A protein surface that mixes greasy side chains with charged ones asks a binder to cover the first without stranding the second. The bacterial toxin YoeB presents such a surface on its strands and neighbouring loops, and the binder here is a nanobody. Nothing has been measured: all structures and changes in binding are computed.

The target: MAEKVSKIHYTSHYLKGYAKLPKRIQGKQDKKEQWFRANPFDIRLETHNLQGNLKGFYAYSITRTHRALFRFITPNEVIFYDIGTHSVYK

The starting nanobody: QVQLVESGGGLVQAGGSLRLSCAASGATFSIYVMTWFRQAPGKEREFVAAVYPDGGSTTYLPSVKGRFTISRDNAKNTVYLQMSSLKPEDTAVYYCGGWVQLGPGSGRWEYYWGQGTQVTVSS

In silico complex, binder last:
């Protein structure tokens, strides 16, 4: 049974990254976040678990080049840490 | 059967300290993310702290960061919340929780909640 995400927390780093994005990309993220809330593992998001020093973190695709970086607090509650291009993986 | 049992709550004056414990039984919780949530009367349950199995990294509600410390003792299957510099707004029932994802991308989770322990901070 897929779990809905009932609450998203945003770090200040995420909020700064979001604000710097072009409005077209912000709009895509807003739509993707709606899919994410319904099912964080919706196949269209291409959500994947990260490795190395980001073990335990996840990312999903906003566009071919843009990602959102997040972590689960519970199955229903997450923290978004970063948004942007390849730099979210650092 | 898996159980989480909280203890250590009580009445404390503002500025004081308490240590909450959460004893887990019926499973090995070393692979679980362990959490504390709290709920004040008339309010929604609020995330407080989490400790992850990946070397014990932690996340905190901003208003408690620097005042509260979550920790785990895997040998005792126990999670702690050390609370200091307590404020009246910290008054709530505190709940222990634990969860693990059963498979990557599966959307399948195993999670449990305790029954809570009351913390009351008086001015």
């Amino acid at each position: 049974m897929a779990e809905k995400v009932s609450k998203i927390h945003y770090t200040s780093h995420y909020l700064k990254g979001y604000a710097k994005l072009p409005k077209r990309i912000q709009g895509k993220q807003d739509k993707k976040e709606q899919w994410f809330r319904a099912n964080p593992f919706d196949i269209r998001l291409e959500t994947h678990n990260l490795q190395g020093n980001l073990k335990g973190f996840y990312a999903y695709s906003i566009t071919r080049t843009h990602r959102a970086l997040f972590r689960f607090i519970t199955p229903n509650e997450v923290i978004f840490y970063d948004i942007g291009t390849h730099s979210v993986y650092k | 059967q898996v159980q989480l049992v909280e203890s250590g709550g009580g009445l404390v004056q503002a500025g004081g300290s308490l240590r909450l414990s959460c004893a887990a039984s019926g499973a090995t919780f070393s692979i679980y993310v362990m959490t504390w949530f709290r709920q004040a009367p008339g309010k929604e349950r609020e995330f407080v702290a989490a400790v992850y199995p990946d070397g014990g990294s932690t996340t905190y509600l901003p208003s408690v960061k620097g005042r509260f410390t979550i920790s785990r003792d895997n040998a005792k299957n126990t999670v702690y919340l050390q609370m200091s510099s307590l404020k009246p707004e910290d008054t709530a029932v505190y709940y222990c929780g634990g969860w693990v994802q059963l498979g990557p991308g599966s959307g399948r989770w195993e999670y449990y909640w305790g029954q809570g322990t009351q913390v009351t901070v008086s001015s």

Numbering runs sequentially along each chain, with no antibody scheme. Initially, the binder's CDR2 gathers Tyr52, Asp54 and Ser57 around target Arg71. In CDR3, Trp99, Trp109 and Tyr111 cover the target stretch from Phe72 to Pro75, helped by framework Phe37 and Phe47. Each step alters the template, meaning the best design so far.

The first step swaps tyrosine 111 to phenylalanine in CDR3, and the variant is predicted to bind worse. The tyrosine rests on target Pro75, whereas the variant has no reliable placement. That contact does not explain why removing a hydroxyl should matter.

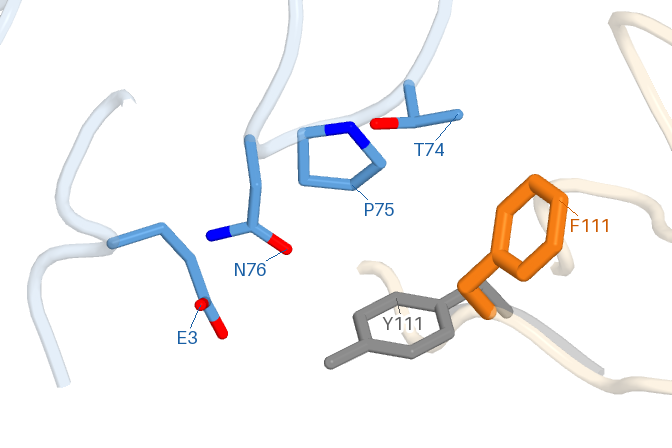
Tyrosine 111 to phenylalanine on the template's pose, with the old side chain gray, the new one orange and target residues, including Thr74 and Pro75, blue. Only one of the repeated predictions is pictured each time, with dashes for its possible hydrogen bonds; only those that persist from model to model count as bonds in the text.

Swapping tyrosine 52 to phenylalanine in CDR2 leaves computed binding about the same. The ring still lies against target Arg71 and now reaches Ile79, but loses its hydrogen bond to the Phe72 backbone. Binder Ser57 and Trp99 also lose hydrogen bonds. The hydroxyl seems dispensable, but without a gain the template stays.

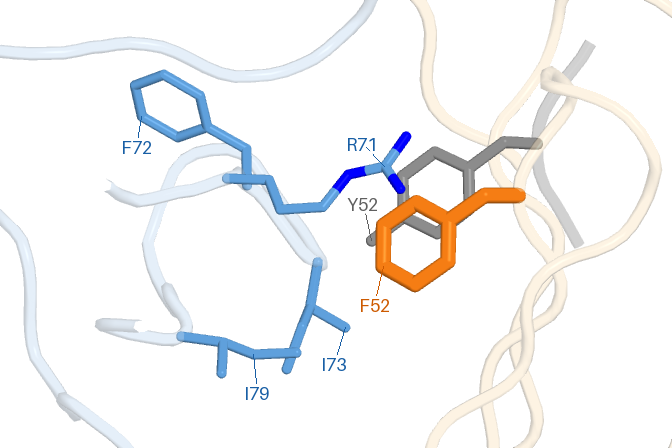
Tyrosine 52 to phenylalanine beside target Arg71, Phe72 and Ile79.

With tyrosine 52 to lysine, computed binding goes down. No dependable pose emerges, but replacing a ring that lies against target Arg71 with another positive charge plausibly costs packing and adds repulsion.

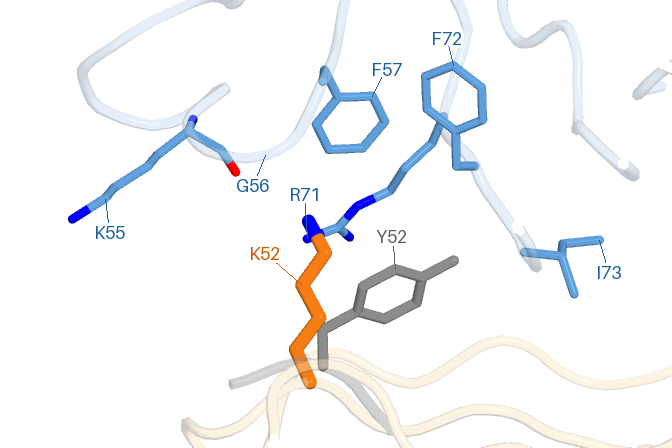
Tyrosine 52 to lysine, overlaid on the template's pose near target Lys55 and Arg71.

The next step combines serine 57 to threonine and threonine 59 to proline in CDR2 with glycine 105 to aspartate and glycine 107 to arginine in CDR3. It is predicted to bind more weakly, and its placement is uncertain. Binder Ser57 had hydrogen-bonded to target Arg71, and Thr59 had touched target Ile79. The glycines only graze the target, though replacing them or adding proline could strain the backbone.

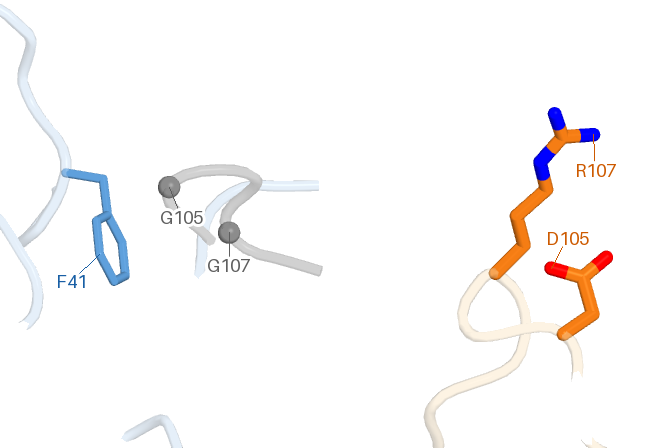
Glycine 107 to arginine and glycine 105 to aspartate, on the template's pose near target Phe41.

Tyrosine 52 to glutamate, serine 57 to arginine, glutamine 101 to threonine and tyrosine 111 to phenylalanine together lower computed binding. The new contacts cannot be trusted. The swaps remove the ring beside target Arg71 and the CDR3 amide that hydrogen-bonds to target Tyr58, but neither loss can be singled out.

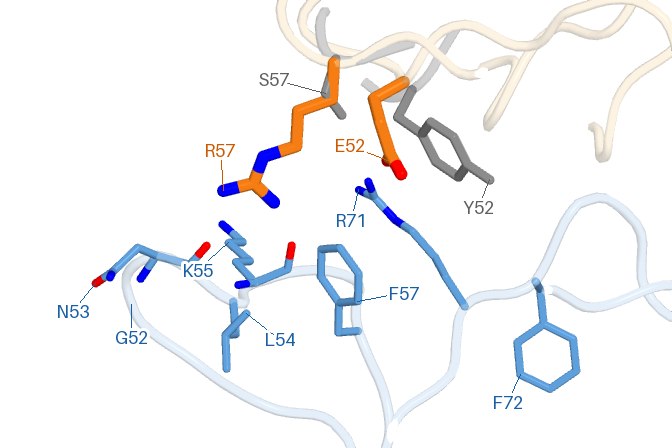
Tyrosine 52 to glutamate and serine 57 to arginine, on the template's pose near target Lys55 and Arg71.

A variant with tyrosine 52 to isoleucine, aspartate 54 to glycine, tryptophan 109 to glutamine and tyrosine 111 to histidine is predicted to bind worse. It gives up the acid paired with target Arg71 and the indole spanning target Glu3, Phe41, Phe72 and Pro75. Disturbing both regions may be why it finds no settled pose.

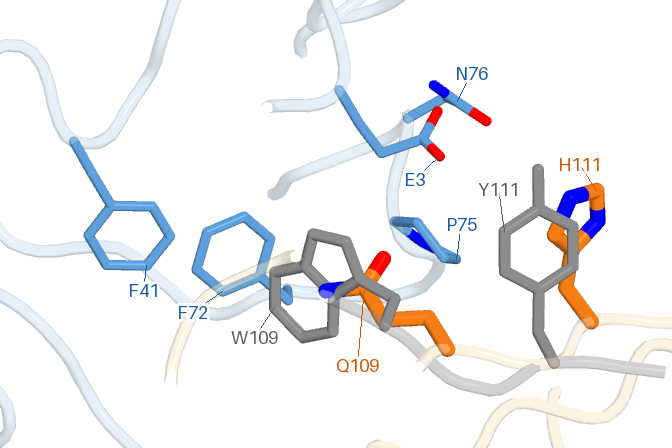
Tryptophan 109 to glutamine and tyrosine 111 to histidine beside target Phe41, Phe72 and Pro75.

Methionine 34 to asparagine in CDR1 comes with tryptophan 99 to tyrosine, glycine 105 to tyrosine and tryptophan 109 to phenylalanine. Computed binding goes down, and the pose is doubtful. Binder Trp99 had covered target Phe72 through Pro75 and hydrogen-bonded to the Ile73 backbone. The new rings may fit differently, while Met34, with no steady target contact, may support the nanobody's fold.

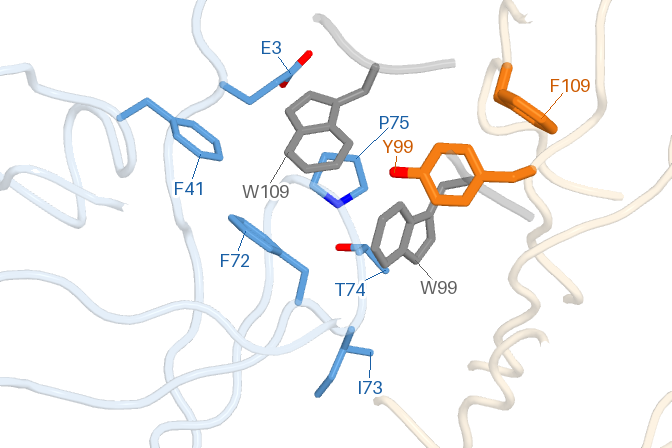
Tryptophan 99 to tyrosine and tryptophan 109 to phenylalanine, on the template's pose near target Phe72 through Pro75.

After serine 57 to leucine, glycine 105 to isoleucine, tryptophan 109 to glycine and tyrosine 111 to arginine, the nanobody is predicted to bind more weakly. It cannot be placed reliably. Both lost rings had rested on target Pro75, and glycine and arginine are probably poor cover for that nonpolar surface.

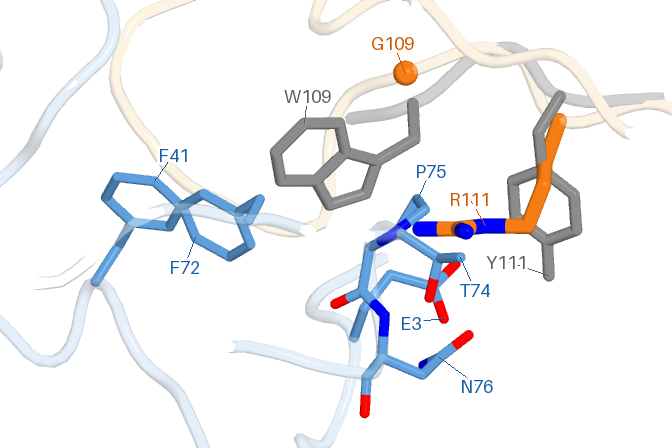
Tryptophan 109 to glycine and tyrosine 111 to arginine, on the template's pose near target Phe72 and Pro75.

Aspartate 54 to glutamate, alone in CDR2, is predicted to bind far more tightly. The salt bridge to target Arg71 persists, and the side chain now also lies against target Lys55 and Gly56. The extra methylene probably lets the acid reach the arginine more comfortably while meeting the adjacent loop. This becomes the template.

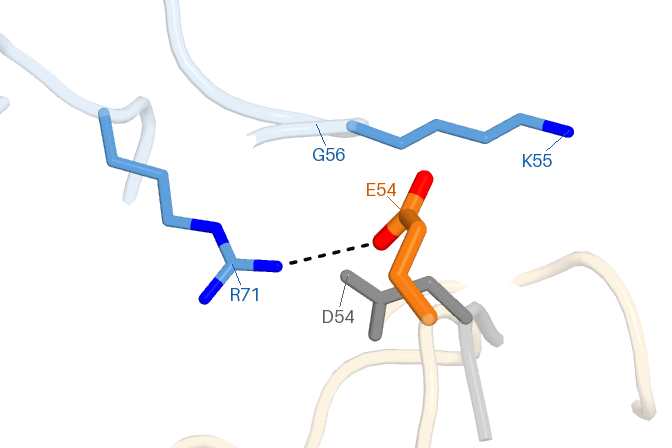
Aspartate 54 to glutamate beside target Lys55, Gly56 and Arg71.

Tyrosine 52 to threonine, serine 57 to threonine, threonine 59 to aspartate and tyrosine 111 to methionine send computed binding sharply down. No credible pose remains. In the template, Thr59 touches target Ile79 and hydrogen-bonds to target Tyr81. Burying a charge there could be costly, as could losing the ring against target Arg71.

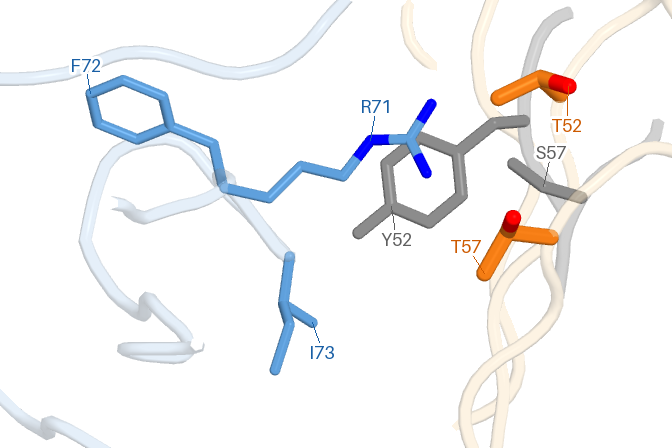
Tyrosine 52 to threonine and serine 57 to threonine, on the template's pose near target Arg71 through Ile73.

The following step makes tyrosine 52 to phenylalanine, tryptophan 99 to leucine, glutamine 101 to valine and tryptophan 109 to methionine. It is predicted to bind better and becomes the template. Binder Phe52 meets target Arg71, Ile73 and Tyr81. Leu99 still covers target Phe72 through Pro75, Met109 keeps target Phe72 and Pro75, and Val101 merely brushes target Tyr58.

Hydrogen bonds from binder positions 52, 57, 99 and 101 disappear, but binder Val33 and Thr35 gain contact with target Ile73, and Phe47 with target His9. Smaller aliphatic side chains may let the surfaces nest more closely, although no swap can be credited alone.

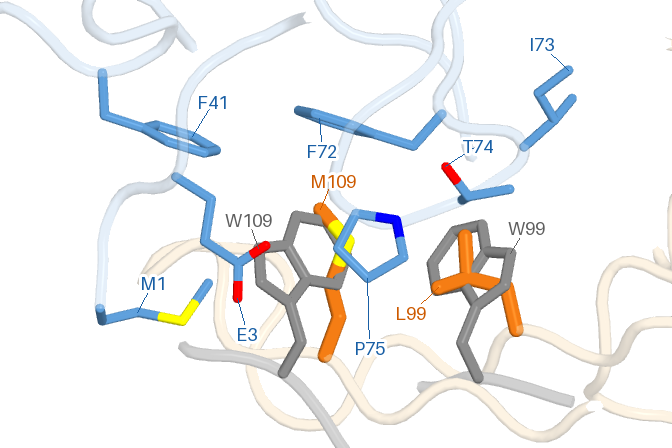
Tryptophan 99 to leucine and tryptophan 109 to methionine beside target Phe41 and Phe72 through Pro75.

With valine 33 to threonine, phenylalanine 52 to tyrosine, glutamate 54 to phenylalanine and serine 106 to alanine, computed binding falls steeply. Binder Thr33 keeps target Ile73, Tyr52 adds a hydrogen bond to target Tyr81, and Ala106 grazes target Phe41. Phe54 still touches target Lys55 but cannot pair with Arg71, making the lost salt bridge the likeliest cause.

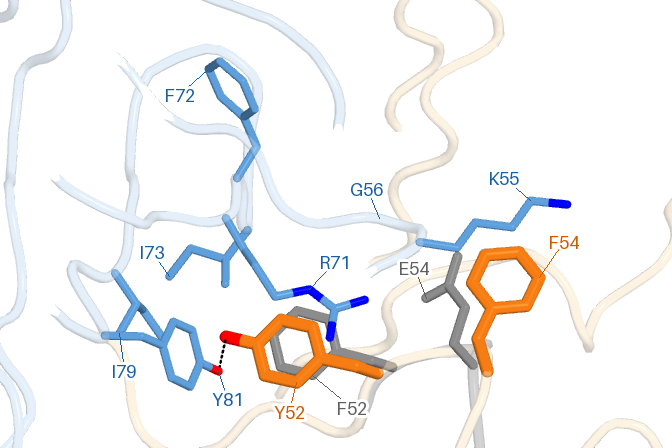
Phenylalanine 52 to tyrosine and glutamate 54 to phenylalanine beside target Lys55, Arg71 and Tyr81.

Glutamate 54 to aspartate, leucine 99 to tryptophan, valine 101 to glutamine and methionine 109 to phenylalanine give a design predicted to bind much worse. Its contacts are uncertain. Shortening the acid beside target Arg71 reverses an earlier gain, and rigid rings may crowd the patch around target Phe72 and Pro75.

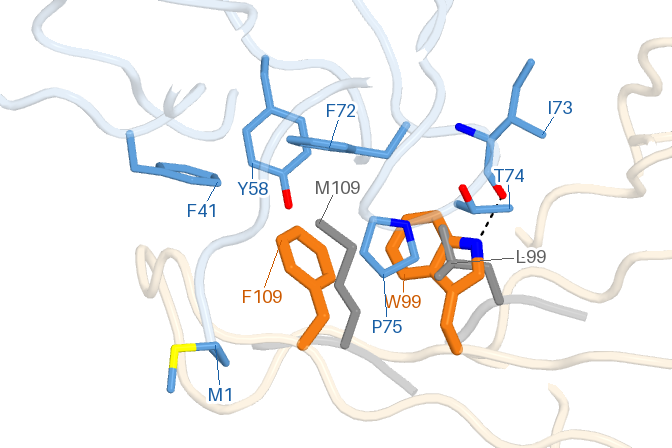
Leucine 99 to tryptophan and methionine 109 to phenylalanine beside target Tyr58, Phe72 and Pro75.

A step confined to CDR2 makes alanine 50 to tyrosine, phenylalanine 52 to tyrosine, proline 53 to glutamate and glutamate 54 to threonine. Computed binding goes far down, with no trustworthy pose. The acid paired with target Arg71 is gone, and the new one next door apparently does not compensate. Tyrosine may also be too large where alanine just reached target Ile73.

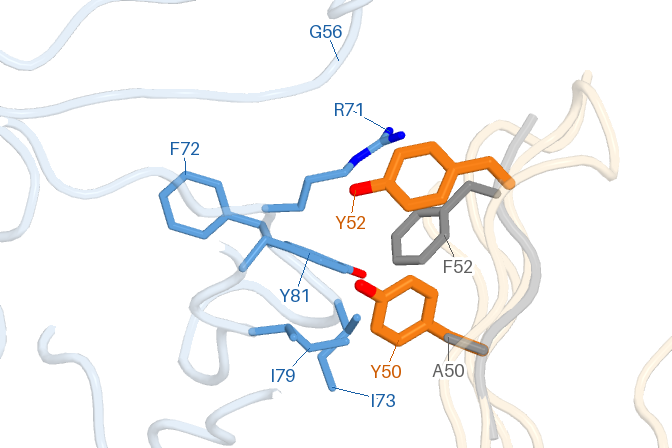
Phenylalanine 52 to tyrosine and alanine 50 to tyrosine, on the template's pose near target Arg71, Ile73 and Tyr81.

Glutamate 54 to tyrosine, serine 57 to aspartate, glycine 103 to asparagine and tyrosine 111 to phenylalanine come next, and computed binding goes up. Binder Tyr54 keeps the contact with target Lys55, while Asp57 takes over the salt bridge to target Arg71. This suggests that a ring at 54 is acceptable when another well-placed acid serves the arginine. Asn103 makes no steady contact. Phe111, unfavorable alone in the starting design, lies on target Thr74 and Pro75 as the tyrosine did. All four swaps enter the template.

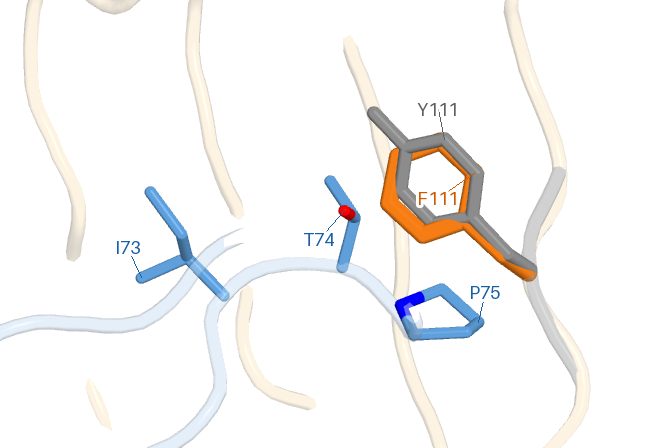
Tyrosine 111 to phenylalanine beside target Ile73, Thr74 and Pro75.

The combination of valine 33 to phenylalanine, tyrosine 54 to aspartate, threonine 59 to serine and glycine 105 to serine is predicted to bind far more weakly. Binder Asp54 lets go of target Lys55, and Ser59 keeps its hydrogen bond to target Tyr81 but loses Ile79. Phe33 spreads over target Arg71 through Ile73, perhaps displacing binder Phe52, which leaves Ile73. The backbone of binder Pro104 also loses its hydrogen bond to target Tyr58. The added packing apparently cannot repay these losses.

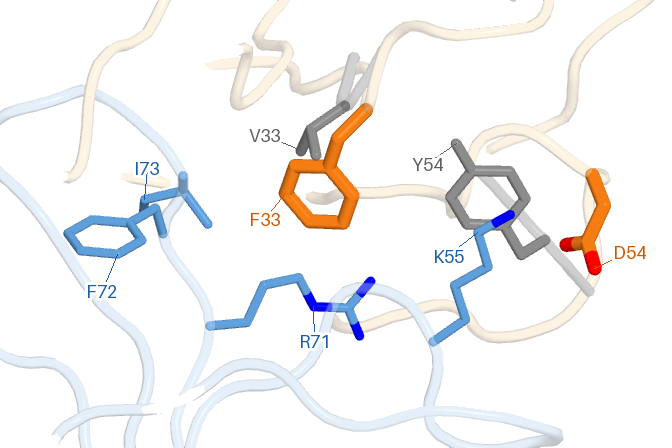
Valine 33 to phenylalanine and tyrosine 54 to aspartate beside target Lys55, Arg71 and Ile73.

Valine 101 to glutamine, by itself, lowers computed binding. The amide only skims target Gly56 and Tyr58 without recovering its original hydrogen bond, and binder Thr59 loses its bond to target Tyr81. An unpartnered polar group may suit this spot less than a compact hydrophobic one.

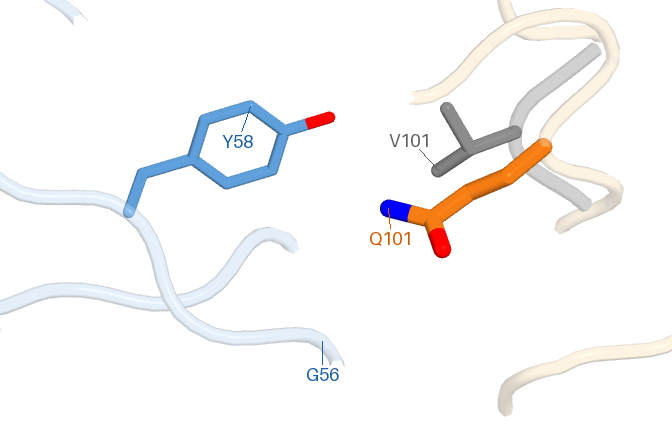
Valine 101 to glutamine beside target Gly56 and Tyr58.

Swapping phenylalanine 29 to valine in CDR1 gives a design predicted to bind much worse. Neither residue steadily touches the target, so the effect is presumably indirect, perhaps through loop support. Binder Tyr32 gains contacts with target Gly56 and Phe72, while framework Arg45 loses its salt bridge to target Glu77 and binder Phe52 leaves target Ile73.

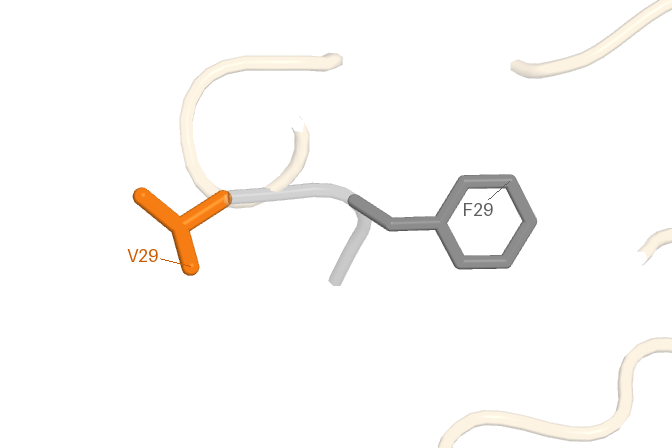
Phenylalanine 29 to valine, with no target residue near enough to draw.

The best design is therefore the template carrying Phe52, Tyr54, Asp57, Leu99, Val101, Asn103, Met109 and Phe111. It is predicted to bind far better than the start, with a confidently modelled interface.

Its sequence: QVQLVESGGGLVQAGGSLRLSCAASGATFSIYVMTWFRQAPGKEREFVAAVFPYGGDTTYLPSVKGRFTISRDNAKNTVYLQMSSLKPEDTAVYYCGGLVVLNPGSGRMEFYWGQGTQVTVSS

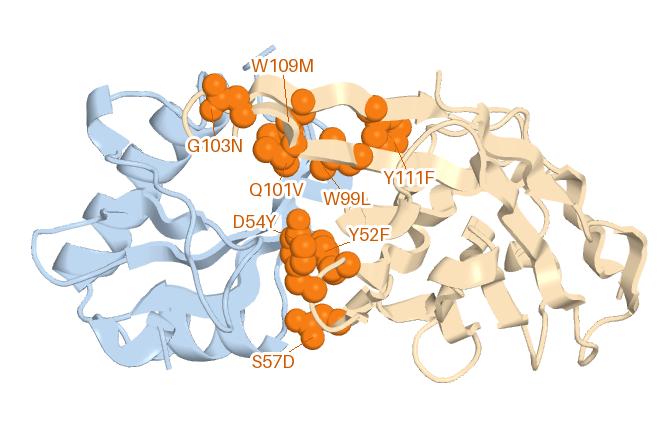
The whole final complex, target pale blue and binder pale orange, with side chains that differ from the start as orange spheres.

The predictions favor a binder that offers target Arg71 a well-placed acid, either Glu54 or Asp57, with an aromatic ring at 52 alongside and a side chain at 54 long enough to meet target Lys55. They favor hydrophobic cover for target Phe72 through Pro75, supplied by binder Leu99, Met109 and Phe111 together with Val33, Thr35, Phe37 and Phe47. Around that core, binder Thr59 offers both packing on target Ile79 and a hydrogen bond to Tyr81, Arg45 pairs with target Glu77, and the Pro104 backbone bonds to target Tyr58. In this setting, valine is preferred to glutamine at binder position 101.

The predictions disfavor leaving target Arg71 without an acid, putting lysine at binder position 52, and shrinking binder Phe29, even though it lies outside the interface. Designs with bulky rings at binder positions 33 or 50 also fare poorly, though those swaps appear only alongside others.